The target was a YdaS family helix-turn-helix protein from Moraxella.

Target sequence: MNYQEKYRQLSELFDTQQAMANALGCSQPLVWKLINGKVYMSAHIAIRAEYVTNGKFKAVDLCPRLAEIEKMKAPSGN

Starting nanobody (VHH), numbered sequentially along the chain: QVQLQESGGGLVQAGGSLRLSCAASRSKDKILFMNWYRQPPGMQRELVATIFIDGRTEYADSVKGRFTISRDRARNTVYLQMNSLKPEDTGVYYCNANVLLRGKVRAQEYWGQGTQVTVSS

The predicted pose of the binder on its target:
Amino acid sequence: MNYQEKYRQLSELFDTQQAMANALGCSQPLVWKLINGKVYMSAHIAIRAEYVTNGKFKAVDLCPRLAEIEKMKAPSGN
Amino acid sequence: QVQLQESGGGLVQAGGSLRLSCAASRSKDKILFMNWYRQPPGMQRELVATIFIDGRTEYADSVKGRFTISRDRARNTVYLQMNSLKPEDTGVYYCNANVLLRGKVRAQEYWGQGTQVTVSS
């Protein structure tokens, strides 16, 4: 999973990093770090991104911690 | 509010082609992405293709290589070029826009009325 690429794709929906930050309810410096691969999204921010985009970007695809939780819910065997 | 009008549907023989159009009304709000959906007879509506504001495109596996979504920014219109049509492509095709309205925290969905595509064998 390339989380940085997903963050870059999400960012292209907004005119500026500040606009993205406003939509996600976080700081512009955090948006910069996400896009440049310095950090991963928290669950809160990832869920907000899913809400903003009507599910076009899924929280489990934006946040490693949520992806781990989703694997714990998957049926055994494959 | 964004208004969407589909056109270009019709009856076509298997192997044929159609081009659907979705004209969007002008708005100062940002259209973040636009989708084509289809609803086959007696089935649920399914996503066919997406074009994002930055021009990136995505397709359902069942249509990859046969369908192309594109946009004419000057005409504010999105197209779906459908080649090598199969009977299973039959259905009502809907245009959908996701628009981030000023002062809102969630993209609002807008839907066209749909256009019928019928592919005969």
């Amino acid at each position: 999973m390339n989380y940085q690429e997903k963050y870059r794709q999400l960012s292209e929906l907004f005119d500026t990093q500040q606009a993205m930050a406003n939509a996600l309810g976080c700081s512009q410096p955090l948006v910069w770090k996400l896009i440049n691969g310095k950090v991963y999204m928290s669950a809160h921010i990832a869920i907000r991104a899913e809400y903003v985009t009507n599910g076009k970007f899924k929280a489990v695809d934006l946040c490693p911690r949520l992806a781990e939780i989703e694997k714990m819910k998957a049926p055994s065997g494959n | 509010q964004v208004q969407l009008q589909e056109s270009g549907g019709g009856l076509v023989q298997a192997g044929g082609s159609l081009r659907l159009s979705c004209a969007a009304s002008r708005s100062k709000d940002k259209i973040l992405f636009m989708n084509w959906y289809r609803q086959p007879p007696g089935m649920q509506r399914e996503l066919v293709a997406t074009i994002f504001i930055d021009g990136r495109t995505e397709y359902a596996d069942s249509v990859k290589g046969r369908f192309t979504i594109s946009r004419d920014r000057a005409r504010n219109t999105v197209y779906l070029q459908m080649n090598s049509l199969k009977p299973e492509d039959t259905g009502v095709y809907y245009c959908n826009a996701n628009v981030l309205l000023r002062g809102k925290v969630r993209a609002q969905e807008y839907w066209g009325q749909g256009t019928q595509v019928t592919v005969s064998s």

All structures and effects described here were predicted by computation, and none was checked by experiment.

The first mutant carried L32R in CDR1, where the leucine had only grazed target L13. Much weaker binding to the target was computed for L32R, and the starting design was retained. The mutant could not be placed reliably on the target, so there were no contacts to explain the loss.

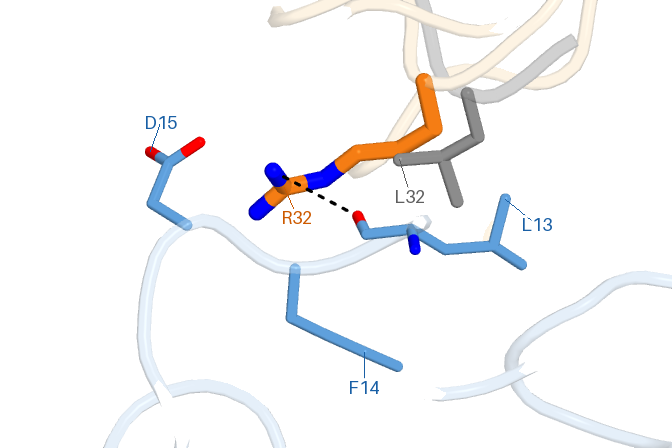
L32R beside target L13, F14 and D15, with the old side chain in gray, the new one in orange and target residues in blue. Dashes in these pictures mark polar contacts in a single prediction; the description keeps to bonds found in a majority of the models.

The next mutant combined L32R with K104R and R106K in CDR3. Binder K104 had no steady partner, whereas R106 had packed against target Y51 and N54 and hydrogen-bonded to the latter. For the binder carrying these mutations, association was predicted to be strongly disfavored relative to the starting design. No dependable binding mode emerged, and the effect could not be divided among the mutations, although L32R alone had been enough for a large loss.

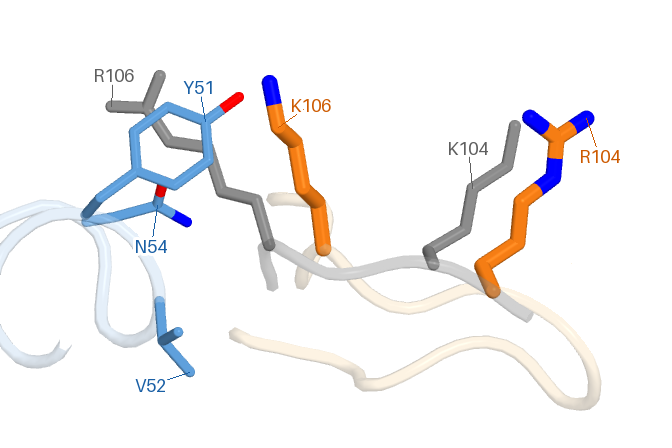
R106K and K104R, overlaid on the earlier design's pose, with target Y51, V52 and N54.

F33Y added a hydroxyl to a CDR1 ring that had rested against target K56. The binder bearing F33Y was predicted to underperform the starting design. Y33 kept that packing and formed a hydrogen bond to the backbone of target T53. Binder T50 gained packing with target K56, while binder F52 lost contact with target F57. The new bond may not have repaid the cost of removing water from the hydroxyl.

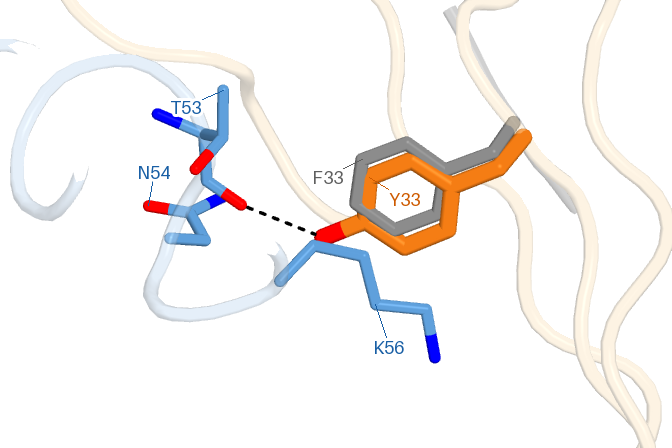
F33Y with target T53, N54 and K56.

R56P in CDR2 was tried with N98Q and A107F in CDR3. Binder R56 had lain against target Q9, N98 had hydrogen-bonded to target N54, and the backbone of A107 had bonded to target N54 and to the backbone of target V52. When these mutations were modeled, the complex was destabilized. The pose was too uncertain to interpret, and no single mutation could be blamed.

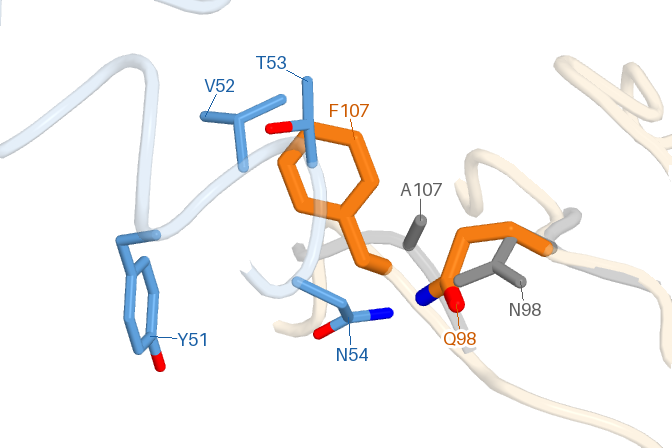
A107F and N98Q, overlaid on the earlier design's pose, with target Y51, V52, T53 and N54.

Another mutant joined D54G in CDR2 with A107L and Q108R in CDR3. Binder D54 had sat against the like-charged target E12, A107 had held target V52 and N54 through its backbone, and Q108 had just brushed target N54. Much tighter binding was computed for this combination, which became the best design so far. L107 kept the backbone bonds and added packing against target T53, G54 made no steady contact, and R108 remained marginal. Binder R56 gained a salt bridge to target E12, and binder R106 and E109 gained packing with target V52 and N54, respectively. Packing was lost between binder I53 and target L13 and between binder R106 and target N54. Relief of charge repulsion and the larger nonpolar side chain at 107 were both plausible contributors, but neither was isolated.

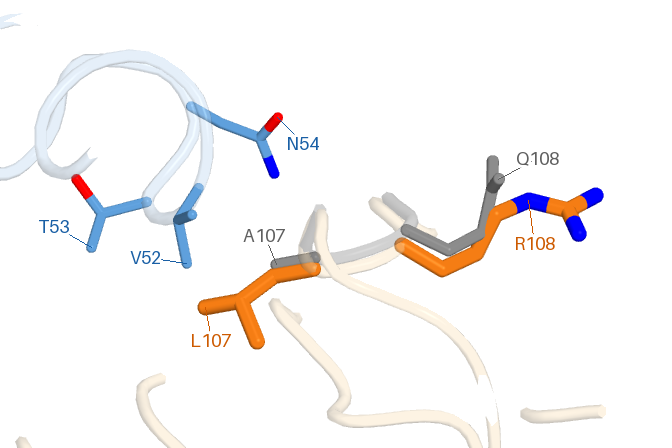
A107L and Q108R with target V52, T53 and N54.

On this new background, L32Q, F33I and L107I were introduced together. The original side chains had packed against target L13, K56 and T53, respectively. For the binder carrying all three, predicted association was strongly disfavored relative to the best design so far. No reliable pose was obtained. Reshaping several nonpolar contacts at once may have spoiled the fit, though their separate effects were unresolved.

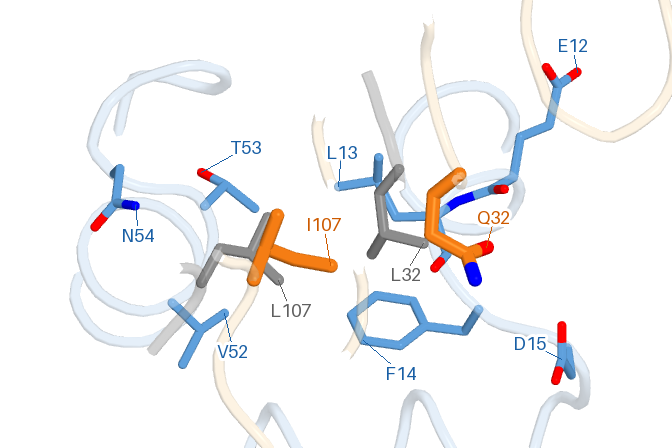
L107I and L32Q with target E12 to D15 and V52 to N54.

F33Y was then made in the best design so far, where F33 still leaned on target K56. The binder bearing it underperformed that design in the prediction. Y33 again retained the packing and bonded to the backbone of target T53, but this time binder E109 lost contact with target N54. The same outcome on two backgrounds suggested that the site preferred a ring without a polar group.

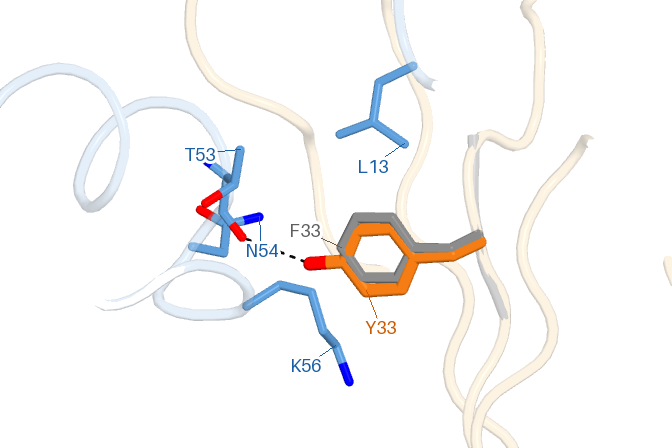
F33Y with target L13, T53, N54 and K56.

R106K was next examined alone. This CDR3 arginine had packed against target Y51 and V52 and hydrogen-bonded to target N54 and the Y51 backbone. When R106K was modeled, the complex was stabilized, and the mutation was carried forward. K106 reproduced all of those interactions, and neighboring binder V105 gained contact with target A23. The slimmer lysine may have supplied the same charge and bonding while allowing the loop to settle more comfortably.

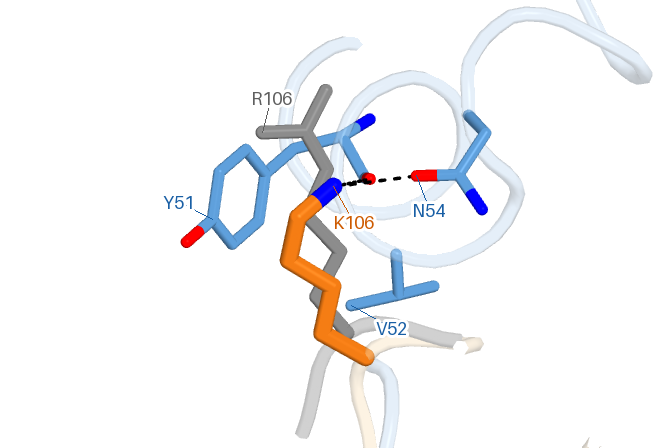
R106K with target Y51, V52 and N54.

E109Q removed the charge from a CDR3 residue lying against target N54. Weaker binding was computed for E109Q, so the glutamate stayed. Q109 made the same contact, but binder K106 no longer packed against target V52. The negative charge might have helped to organize this rather basic loop, although the contacts did not establish that.

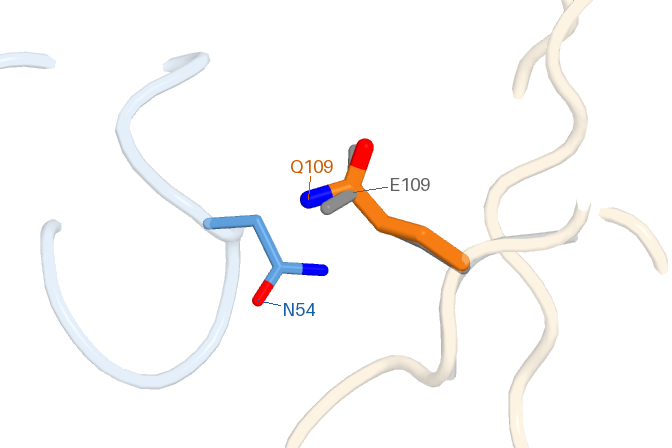
E109Q with target N54.

T50E replaced a CDR2 threonine that had hydrogen-bonded to target K56. For the binder carrying T50E, association was predicted to be heavily disfavored relative to the best design so far. The mutant had no well-defined position on the target. Although glutamate can pair with lysine, the longer, charged side chain may not have fitted where binder F33, N35 and F52 already surrounded target K56.

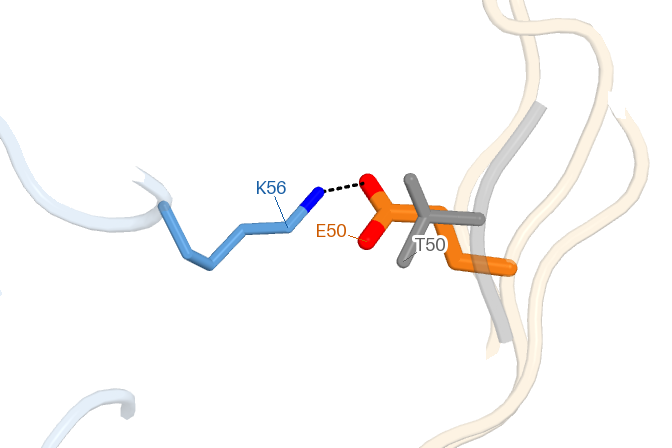
T50E with target K56.

L107T put a small polar residue in place of the CDR3 leucine, which had packed against target T53 and bonded through its backbone to target V52 and N54. The binder bearing L107T was predicted to fall far short of the best design so far. T107 still formed hydrogen bonds to those two residues but lost the T53 packing. Binder K106 lost its bond to the target Y51 backbone and binder E109 left target N54, although binder I53 regained target L13. The leucine side chain probably helped to seat this whole stretch of CDR3.

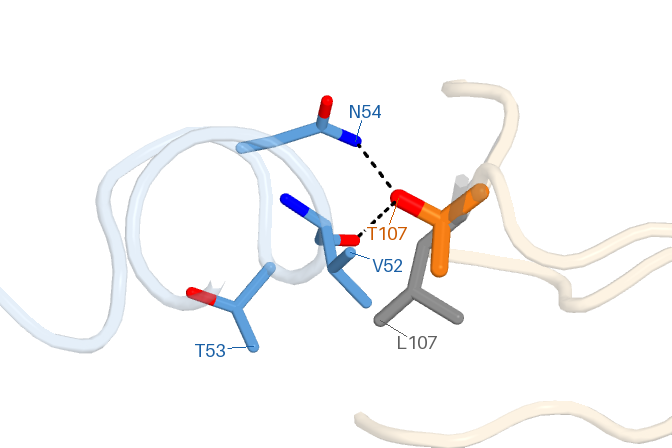
L107T with target V52, T53 and N54.

T50Y, R56L and K106V were introduced as a group. Binder T50 had bonded to target K56, R56 had touched target Q9 and paired with target E12, and K106 had engaged target Y51, V52 and N54. When the group was modeled, the complex was greatly destabilized. No trustworthy pose resulted. Leucine and valine could not supply the former side-chain polar bonds, and tyrosine may have crowded target K56, but these possibilities were not separated.

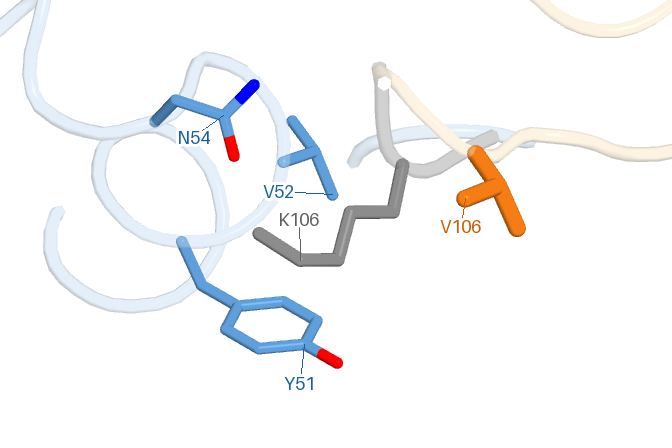
K106V, overlaid on the earlier design's pose, with target Y51, V52 and N54.

L32W, F52W and K106I altered one residue in each CDR. Binder L32 had contacted target L13, F52 had packed against target K56 and F57, and K106 had bridged target Y51, V52 and N54. Far weaker binding was computed for this mutant. Its placement was uncertain, leaving the bulk of the tryptophans and the loss of the lysine's hydrogen bonds as possible but unconfirmed causes.

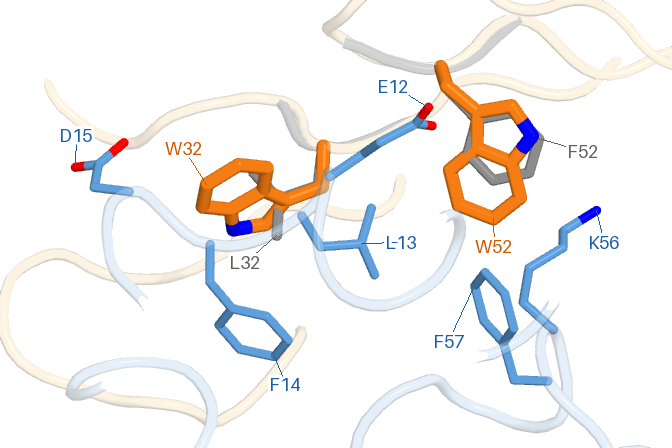
F52W and L32W, overlaid on the earlier design's pose, with target E12 to D15, K56 and F57.

E58S shortened a CDR2 residue that had made only glancing contact with target Q9. For the binder carrying E58S, modeled association was strongly disfavored relative to the best design so far. S58 had no steady partner and the other contacts were unchanged, so the interface did not explain the size of the loss. An indirect role for the glutamate, in charge balance or loop support, remained possible.

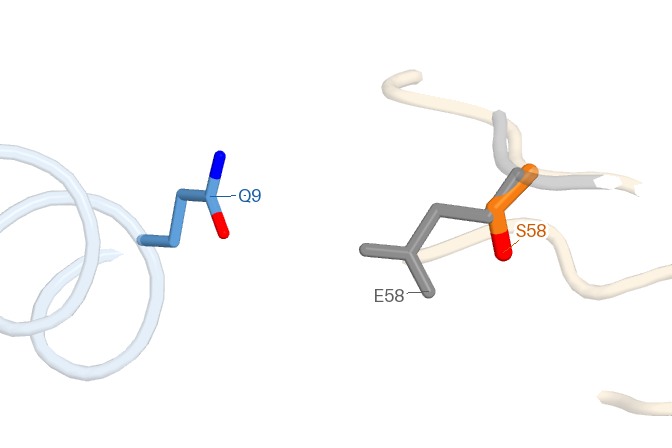
E58S with target Q9.

L107I, now on its own, exchanged the leucine at target V52, T53 and N54 for its isomer. The binder bearing L107I was predicted to underperform the best design so far by a wide margin. The pose shifted, with I107 packing against target L13 and F14 and forming a backbone-to-backbone bond with L13. Binder F52 lost target F57, and binder N98 and K106 lost their bonds to target N54 and the Y51 backbone, respectively. Isoleucine, like threonine, branches next to the backbone, a shape that seemed ill suited to this site.

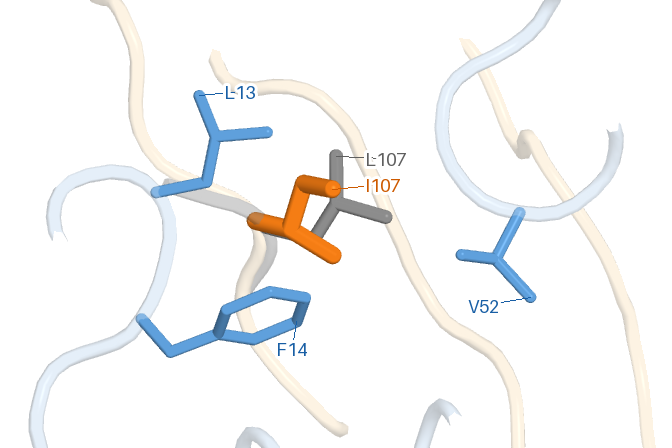
L107I, with the old binder overlaid on the new pose, beside target L13, F14 and V52.

L32R was then made in the best design so far, in which the CDR1 leucine packed against target L13. When L32R was modeled here, the complex was stabilized, and the mutation was kept. R32 preserved the packing, hydrogen-bonded to the target L13 backbone and formed a salt bridge with target D15, replacing the one from binder K30. Binder L100 also gained contact with target F14. Arginine apparently suited this patch by offering both a nonpolar stem and a charged tip. The same mutation had been strongly unfavorable in the starting design, so its benefit seemed to depend on the intervening changes in CDR2 and CDR3.

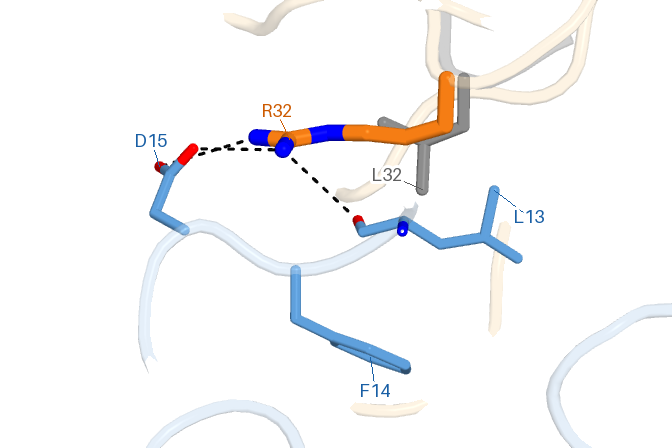
L32R with target L13, F14 and D15.

L107Y introduced an aromatic ring where leucine had packed against target T53, between its backbone bonds to target V52 and N54. Much weaker binding was computed for L107Y. Y107 retained those bonds, but its side chain packed against target L13 instead and bonded to that residue's backbone. Binder R32, N98 and K106 lost their hydrogen bonds to target L13, N54 and Y51, respectively. Renewed contacts of binder K30 with target D15 and binder F52 with target L13 did not compensate. The tyrosine was probably too long and may have competed with binder R32.

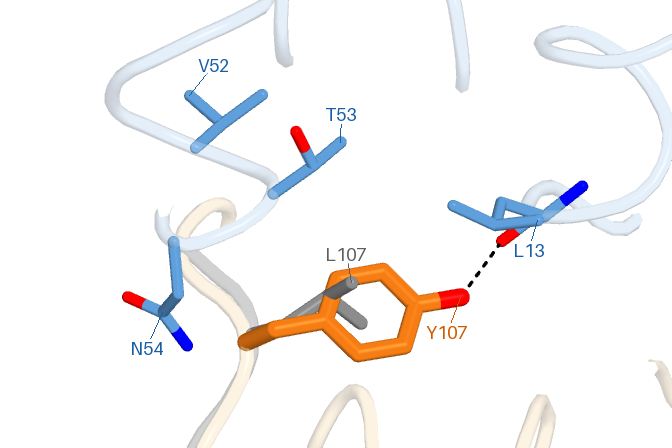
L107Y with target L13, V52, T53 and N54.

F33M in CDR1 was combined with L100S and V105W in CDR3. Binder F33 had packed against target L13 and K56, L100 against target F14, and V105 against target A23. For the binder carrying these mutations, association was predicted to be strongly disfavored relative to the best design so far. W105 spread over target A23, R48, Y51 and V52, but M33 kept only target K56 and S100 had no steady contact. Binder N35 lost its bond to target K56 and binder L107 its packing with target T53, while binder K30, T50 and F52 gained contacts. The losses plausibly outweighed the tryptophan's broader reach, although no mutation was isolated.

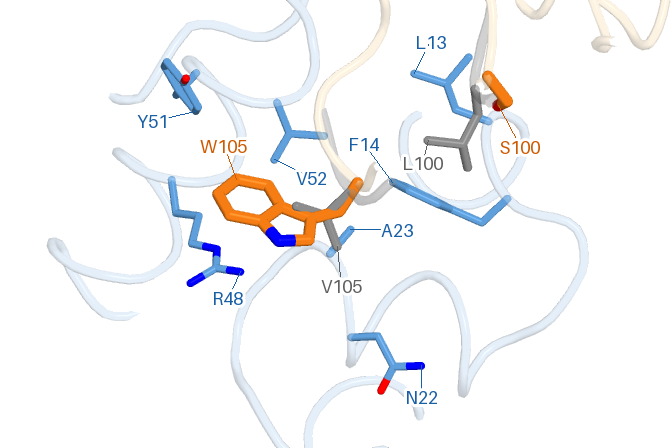
V105W and L100S with target L13, F14, N22, A23, R48, Y51 and V52.

The best design overall carried L32R, D54G, R106K, A107L and Q108R. It was predicted to bind far better than the starting design, and its interface was modeled with confidence.

Final sequence: QVQLQESGGGLVQAGGSLRLSCAASRSKDKIRFMNWYRQPPGMQRELVATIFIGGRTEYADSVKGRFTISRDRARNTVYLQMNSLKPEDTGVYYCNANVLLRGKVKLREYWGQGTQVTVSS

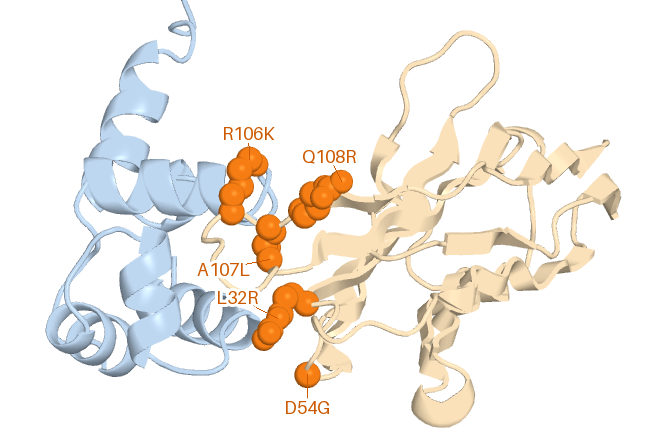
The whole final complex, with the target in pale blue, the binder in pale orange and side chains that differ from the start as orange spheres.

Taken together, the predictions favored a binder whose CDR3 ran along target Y51 to N54. Binder position 107 supplied backbone hydrogen bonds and was best filled by leucine, packed against target T53. Lysine was preferred to arginine at binder 106 and glutamate to glutamine at 109, with binder N98 bonding to target N54. Target K56 was held by the aromatic rings of binder F33 and F52 and the small, neutral hydrogen-bonding groups of N35 and T50. At target L13 to D15, arginine was favored at binder 32, accompanied by nonpolar L100, but only once the other retained mutations were present.

The predictions disfavored threonine, isoleucine or tyrosine at binder 107, tyrosine at 33, glutamate at 50 and replacement of E58 by serine. Avoiding an acidic residue at binder 54, next to target E12, also appeared helpful, though that change was never made alone. An extra hydrogen bond or a larger contact patch was generally not favored when it disturbed the interactions around target Y51 to F57.